Designing a nanobody against a bacterial PilZ domain protein

How can a nanobody grip a site that is part β-sheet and part loop? The strands offer aromatic rings among small polar side chains, while the main loop sets a leucine among glycines and glutamates. A binder must cover the greasy parts without stranding polar groups away from water.

The target, a bacterial PilZ domain-containing protein, reads: MLREKRRFTRVEINLFVSIYLYQIETYRTGWLANISTGGCFLPLDGEFTVGEECHLTITVGEGLETDTFSVSGQVVRIDSSGVGIQFHNDSEQQNQKLEKIISQHASSS

The starting nanobody reads: QVQLQESGGGLVQAGGSLRLSCAASGRTSGIFRMGWFRQAPGTEREFVAAINVAGGTTYYADSVKGRFTISIDKAKNTVYLQMNSLKPEDTAVYYCAALAAIPGRPPEKYWGQGTQVTVSS

A model of the two together, with the target as the first chain:
């Protein structure tokens, strides 16, 4: 059996997200299921296409004082449980921001 | 586009309990988090508690942990704050707040008109 090793560690996270889908020119909203510095998974159904460019706006922060983090990406996986997004631009600055978000909001240690 | 109506405030003796309610109406489908702030005269507003509509994750200020409990009835778009072991320091106007999704923009924050809670010694 071949083992597939992810480039980035995925953690479970429950953050609200808005996703813009460039090909069909519409927004979807939902909740992340997991995230890493390289991508995320959204348990959303609907009309997604592998290869579609997208822009995510993630609401971060606890309580009622919140901020947003935005990242562009591409749909890379669609299955019966949702959609996987790979992020563009894995700069050190973006990675550091994502690591901070993950450390602040992960549901497991 | 979202209206929030608080109820349940009043006068109570120290050590007593109150339950606040906040009903959301209007364009509520985008609301993903609801909660409470409070403000005493001469002070800045203070976060009290919040709850995610999906999944029910809760957040509390340290000053109220163990004494206050936030809950939600999703069918009624109504959030509740059960306040136990009340202290004179809890005296404030309590404001309901809701975060609503605006596609492609930061969330919009909506406020209620406030309900007075007074805790006498």
């Amino acid at each position: 059996m071949l083992r597939e090793k992810r480039r980035f560690t995925r953690v479970e996270i429950n953050l609200f997200v808005s996703i813009y889908l460039y090909q069909i020119e519409t927004y979807r909203t939902g909740w992340l299921a997991n995230i890493s510095t390289g991508g995320c998974f959204l348990p959303l159904d609907g009309e997604f296409t592998v290869g579609e460019e997208c822009h995510l706006t993630i609401t971060v922060g606890e309580g009622l004082e919140t901020d947003t983090f935005s990242v562009s990406g591409q749909v890379v996986r669609i299955d019966s449980s949702g959609v996987g997004i790979q992020f563009h631009n894995d700069s050190e600055q973006q990675n550091q921001k994502l690591e901070k978000i993950i450390s602040q909001h992960a549901s497991s240690s | 586009q979202v209206q929030l109506q608080e109820s349940g405030g009043g006068l109570v003796q120290a050590g007593g309990s109150l339950r606040l309610s906040c009903a959301a109406s209007g364009r509520t489908s985008g609301i993903f988090r609801m909660g409470w702030f409070r403000q005493a005269p001469g002070t800045e507003r203070e976060f009290v508690a919040a709850i995610n509509v999906a999944g029910g994750t809760t957040y509390y200020a340290d000053s109220v942990k163990g004494r206050f409990t936030i809950s939600i009835d999703k069918a009624k778009n109504t959030v509740y704050l059960q306040m136990n072991s009340l202290k004179p320091e809890d005296t404030a106007v309590y404001y309901c707040a809701a975060l609503a999704a605006i596609p492609g923009r930061p969330p919009e924050k909506y406020w209620g008109q406030g309900t007075q809670v007074t805790v006498s010694s």

All structures here are computed models, and every binding outcome is a prediction drawn from them. Numbering runs sequentially along each chain, without an antibody numbering scheme. Each round swaps nanobody residues in the baseline, the best design so far.

The first round tries P107G in CDR3, where the proline rests on target T59. Is the variant predicted to bind more strongly or more weakly than the baseline? Neither, it is about on par, so the baseline stays. Glycine makes no steady contact, suggesting that the proline's contact contributes little.

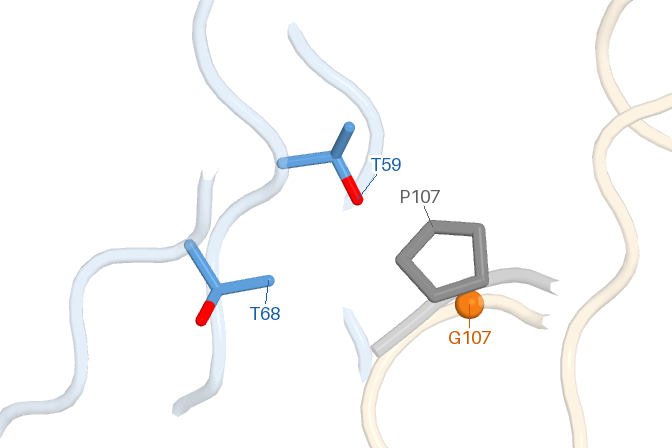
P107G near target T59 and T68, with the old side chain gray, the new one orange and target residues blue. Throughout, dashed lines are the polar contacts of just the one model drawn; the text goes by what most predictions agree on, which may be fewer bonds.

Nanobody L99, in CDR3, lies against L64 of the target's loop. How does L99R compare with the baseline in predicted affinity? It falls far short, and the model finds no reliable pose. A long, charged side chain probably makes a poor partner for the target's leucine.

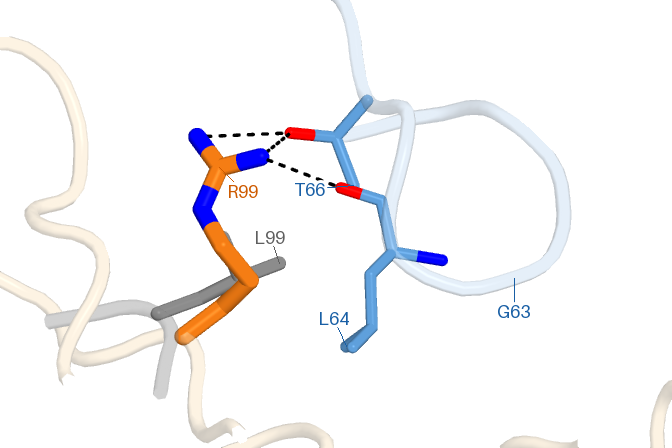
L99R beside target G63, L64 and T66.

Now take F32G, Y59R, L99V and A101L together. F32 in CDR1 touches target F16, W31 and T59, and Y59 in CDR2 touches target E62 and G63. In CDR3, L99 meets target L64 and A101 meets target F16. Is the variant predicted to be at least as good as the baseline? No, it is far worse, with no settled placement. Losing the phenylalanine ring could be costly, but no swap can be singled out.

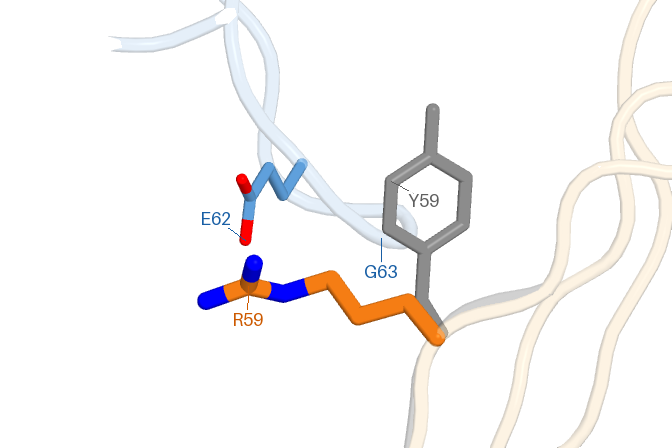
Y59R near target E62 and G63, with the variant laid onto the earlier design's pose.

In CDR2, N52 sits against target W31. Does N52Q strengthen or weaken predicted binding? It weakens it, and the pose becomes uncertain. Glutamine keeps the amide but adds a carbon, so the space beside the tryptophan may suit a shorter side chain.

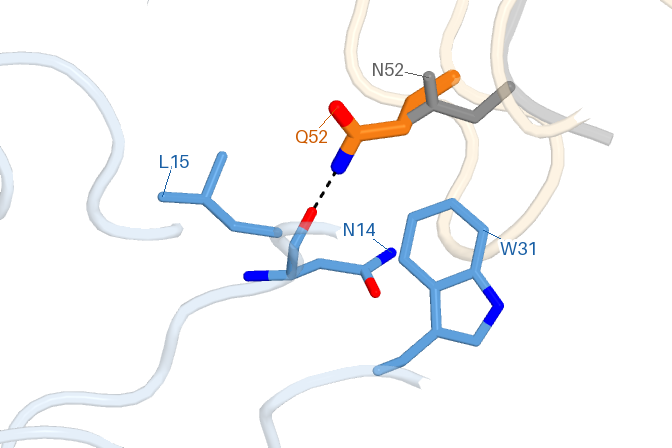
N52Q with target N14, L15 and W31.

P107S returns to the CDR3 proline on target T59. Where does its predicted affinity stand? It closely matches the baseline, which is kept. Serine only grazes target T59, and the nanobody loses both G104's backbone hydrogen bond to target S18 and P106's contact with target T68. This stretch seems able to loosen at little cost.

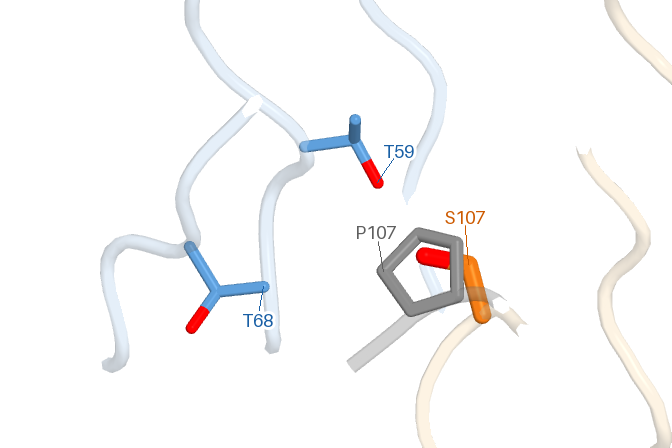
P107S near target T59 and T68.

Consider F32W, A54T, Y59T and P106S. F32 covers target F16, W31 and T59, A54 in CDR2 touches target W31, Y59 meets target E62 and G63, and P106 meets target T68. Does the set at least equal the baseline in predicted binding? No, it falls short and lacks a dependable pose. Two larger side chains might crowd target W31, though the other swaps could equally be responsible.

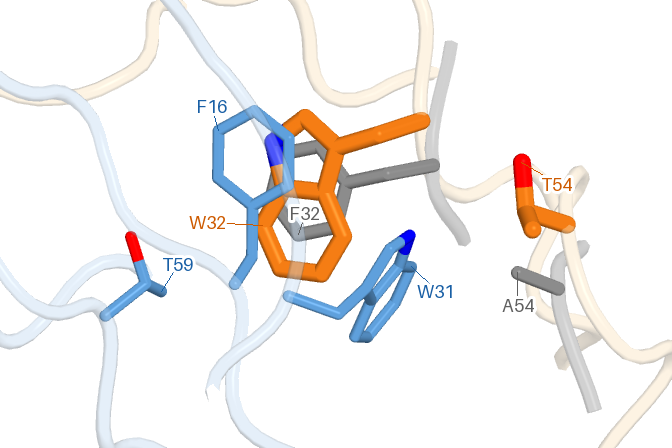
F32W and A54T with target F16, W31 and T59.

R33, in CDR1, hydrogen-bonds to the backbone of target G61 and G63 and leans on target L64. Is R33S predicted to be stronger or weaker? Far weaker, with no convincing pose. Arginine can reach backbone carbonyls while laying its carbon chain along a leucine, and serine is presumably too short for either job.

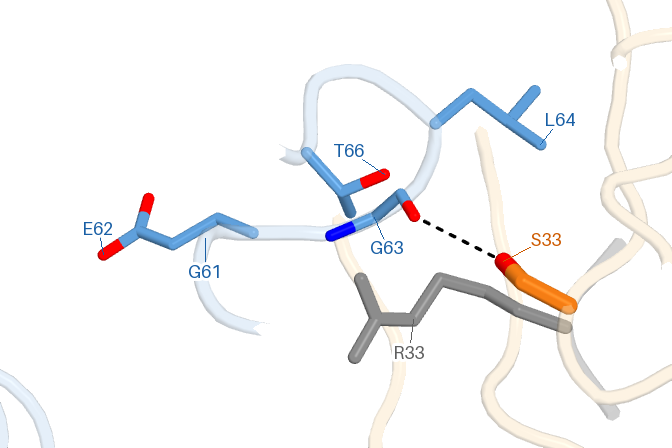
R33S beside target G61, E62, G63, L64 and T66.

The next round combines V53W, A54G and G55S in CDR2 with I102Y in CDR3. Of the old residues, only A54 steadily touches the target, at W31. How does predicted affinity compare? It lies far below the baseline, and no clear pose emerges. The new bulk and altered backbone flexibility may reshape the loops, but the contacts cannot tell us.

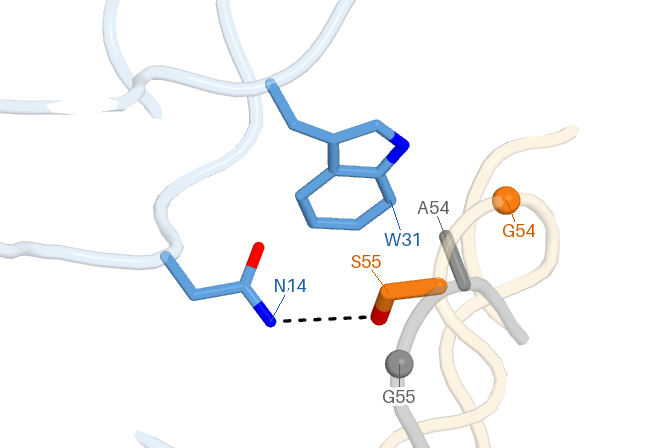
A54G and G55S near target N14 and W31.

Take F32L, G104R, P106E and P107S. F32 contacts target F16, W31 and T59, G104's backbone bonds to target S18, and the prolines touch target T68 and T59 respectively. Does predicted binding reach the baseline's level? No, it misses by a wide margin, without a trustworthy pose. P107S was tolerated alone, so suspicion falls on the lost ring, the new charges or their combination.

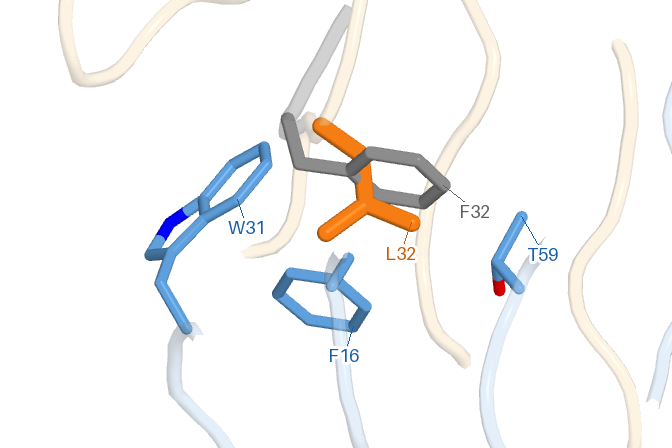
F32L with target F16, W31 and T59, the variant laid onto the earlier design's pose.

Y59D replaces the CDR2 tyrosine lying against target E62 and G63. Is predicted binding stronger or weaker? Stronger, and this becomes the baseline. The aspartate just brushes target G63. Nanobody P107 and K109 gain contact with target T66, while R33 loses its bond to target G61 and framework F37 leaves target E65. An acid near a glutamate is no obvious gain, so the benefit may come from a shift in how the loop sits.

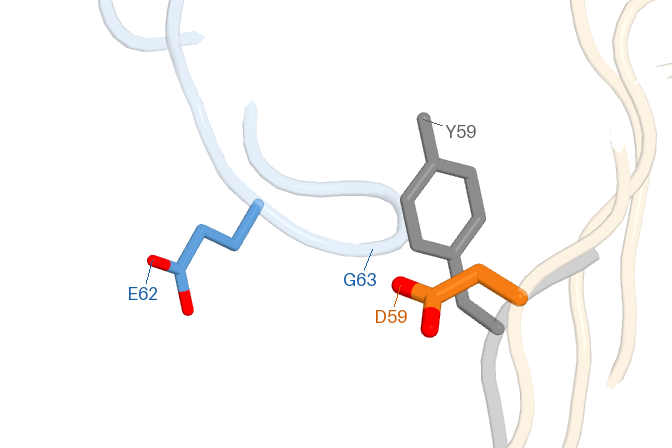
Y59D near target E62 and G63.

N52D turns the amide against target W31 into an acid. How does it compare with the new baseline in predicted affinity? It falls far short, with no reliable pose. The shape hardly changes, so the charge is probably unwelcome in this particular design, which already carries D59 nearby.

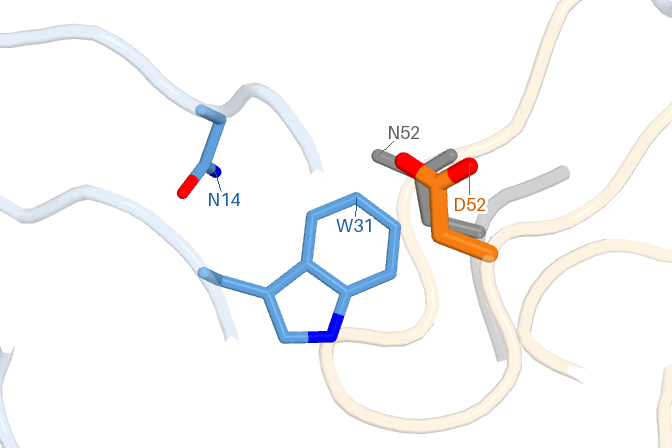
N52D near target N14 and W31.

Now combine F32Y, N52H, L99F and A101G. F32 touches target F16 and W31, N52 touches target W31, L99 touches target L64, and A101 touches target F16. Is this predicted to match or beat the baseline? No, it is far worse, and its placement is uncertain. Three contacting side chains grow and one disappears, which may spoil a close fit.

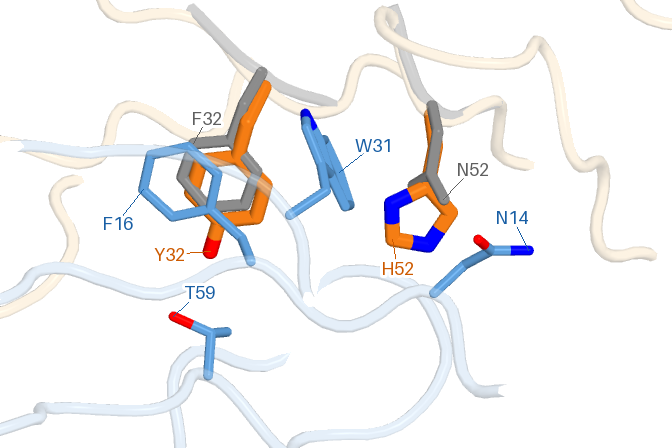
F32Y and N52H with target N14, F16, W31 and T59, the variant laid onto the earlier design's pose.

At the base of CDR3, A97 makes only glancing contact with target L64. Does A97T make a stronger or weaker binder in the prediction? Stronger, and the swap is carried forward. Threonine now presses against target L64, and nanobody L99 gains contact with target T66. The small branched side chain likely fills spare room around the leucine.

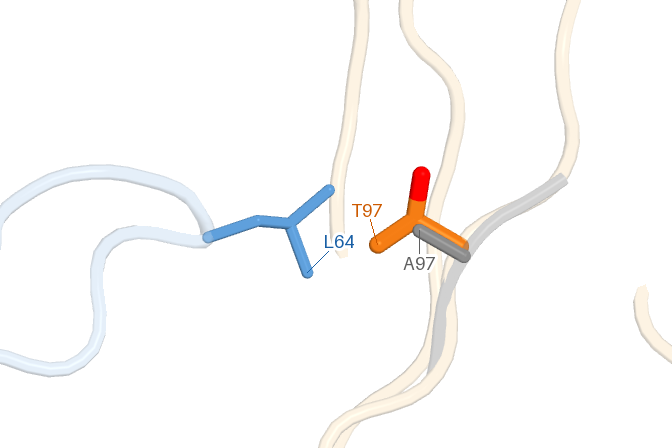
A97T beside target L64.

D59Y restores the tyrosine where the aspartate skims target G63. How does predicted affinity compare with the baseline? It is far lower, so D59 stays. Tyrosine again meets target E62 and G63, and nanobody A50 gains target G63, but P107 loses target T66. These contacts do not explain so large a drop, though its direction agrees with the earlier Y59D result.

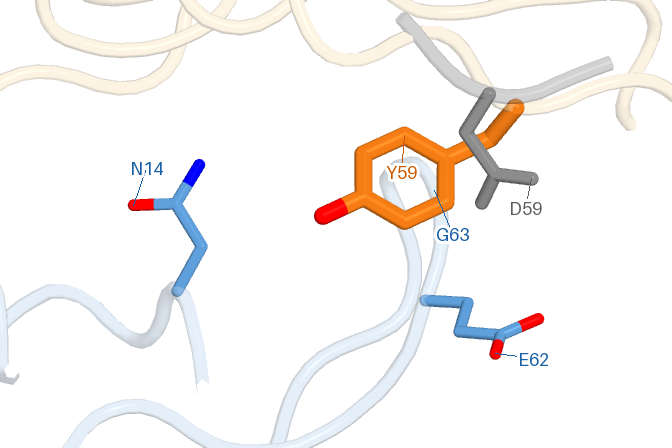
D59Y near target N14, E62 and G63.

Try F32M, M34F, N52F and A101M. F32 lies on target F16 and W31, M34 in CDR1 grazes target L64, N52 meets target W31, and A101 meets target F16. Does the variant hold the baseline's predicted affinity? No, it falls far short and finds no settled pose. Crowding is plausible, since three side chains grow, but the causes cannot be separated.

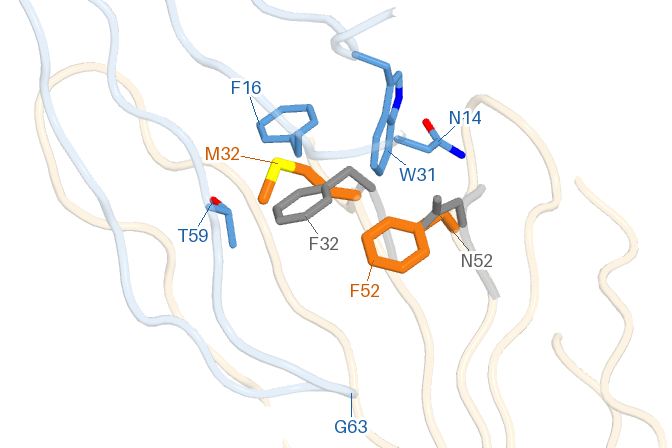
F32M and N52F with target N14, F16, W31, T59 and G63, the variant laid onto the earlier design's pose.

Another set joins N52D, G55I, D59Y and G104L. N52 touches target W31, G55 has no steady contact, D59 skims target G63, and G104's backbone bonds to target S18. Is predicted binding stronger or weaker? Stronger, and all four swaps enter the baseline. D52 and I55 both lie against target W31, Y59 meets target E62 and G63, and L104 reaches target Y20 and H55.

Elsewhere, nanobody F32, R33 and F37 regain target T59, G61 and E65 respectively, while nanobody T57, L99 and P107 lose target N14, T66 and T59. Since N52D and D59Y each hurt alone, context evidently matters. New hydrophobic cover on the target's rings is a plausible source of the gain, but neither I55 nor L104 can be credited individually.

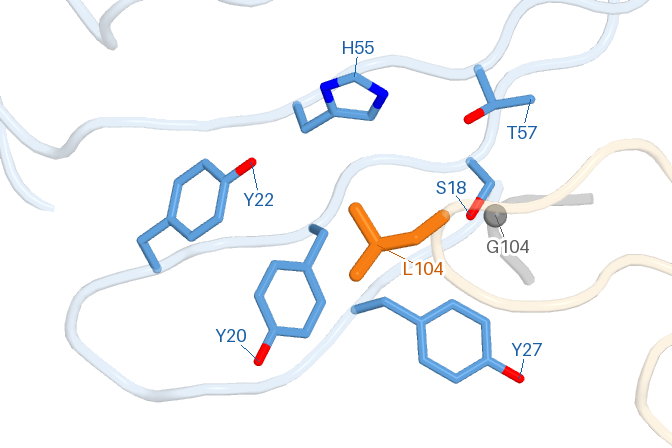
G104L among target S18, Y20, Y22, Y27, H55 and T57.

L104Y replaces the CDR3 leucine resting on target Y20 and H55. How does its predicted affinity compare? It falls short, so leucine stays. Tyrosine keeps both contacts and adds target Y22, so touching more is not enough. Its rigid ring may fit less comfortably than leucine does.

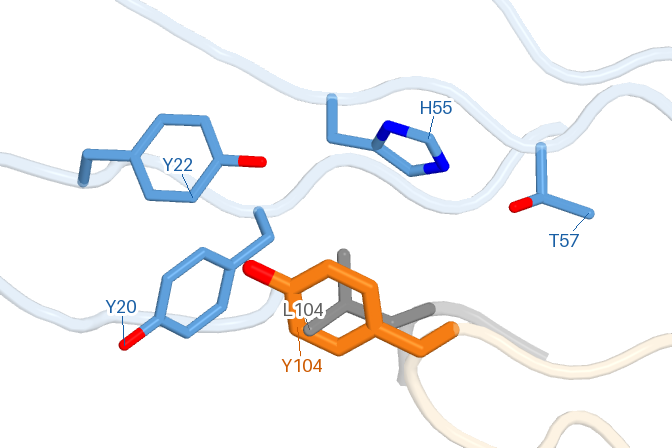
L104Y with target Y20, Y22, H55 and T57.

D52N puts the amide back where the aspartate touches target W31. Is the variant predicted to be at least as good as the baseline? No, it is weaker, and D52 stays. Asparagine still touches target W31, so the contacts do not explain the loss. The preference here has reversed, perhaps because I55 or the return of Y59 changes the aspartate's surroundings.

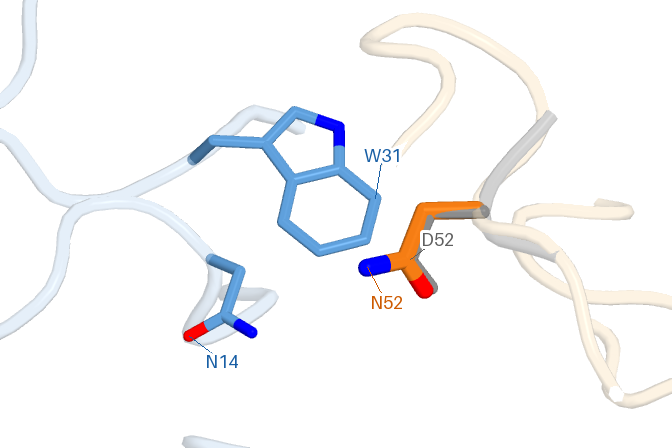
D52N near target N14 and W31.

The best design overall carries N52D, G55I, A97T and G104L, with position 59 back at its original tyrosine. It is predicted to bind far better than the start, with moderate confidence in the modelled interface.

Its sequence is: QVQLQESGGGLVQAGGSLRLSCAASGRTSGIFRMGWFRQAPGTEREFVAAIDVAIGTTYYADSVKGRFTISIDKAKNTVYLQMNSLKPEDTAVYYCTALAAIPLRPPEKYWGQGTQVTVSS

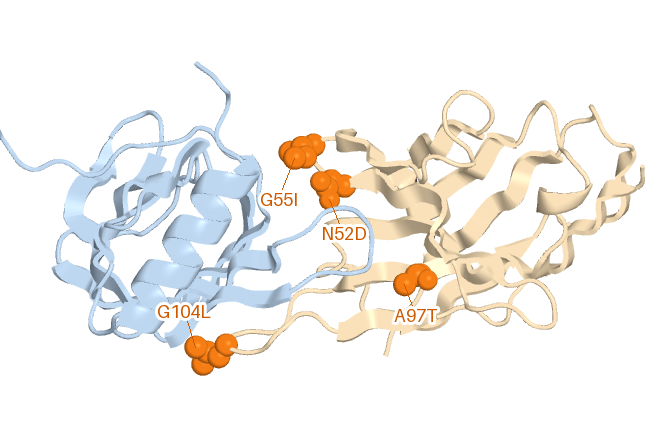
The final complex, with the target pale blue, the nanobody pale orange and side chains that differ from the start as orange spheres.

What does this target want? The predictions favor enclosing its L64 with nanobody F37, F47, A50, T97 and L99, while R33 reaches the loop's backbone and K109 adds another backbone hydrogen bond. They disfavor shortening R33 to serine or putting arginine at 99.

On the strands, the favored design covers target F16 and W31 with nanobody F32, backed by small A101 and A54 and hydrophobic I55. Every variant that replaces F32 fares worse, though always with other swaps present. Against target Y20 and H55, leucine at 104 is preferred to tyrosine, while position 107 appears forgiving.

At nanobody position 52, the predictions favor a short polar side chain, and the choice seems tied to its neighbors. Aspartate at 59 helps alongside N52, whereas D52 is preferred alongside I55, Y59 and L104. The only variant with acids at both 52 and 59 is predicted to bind far more weakly, so that pairing is best avoided.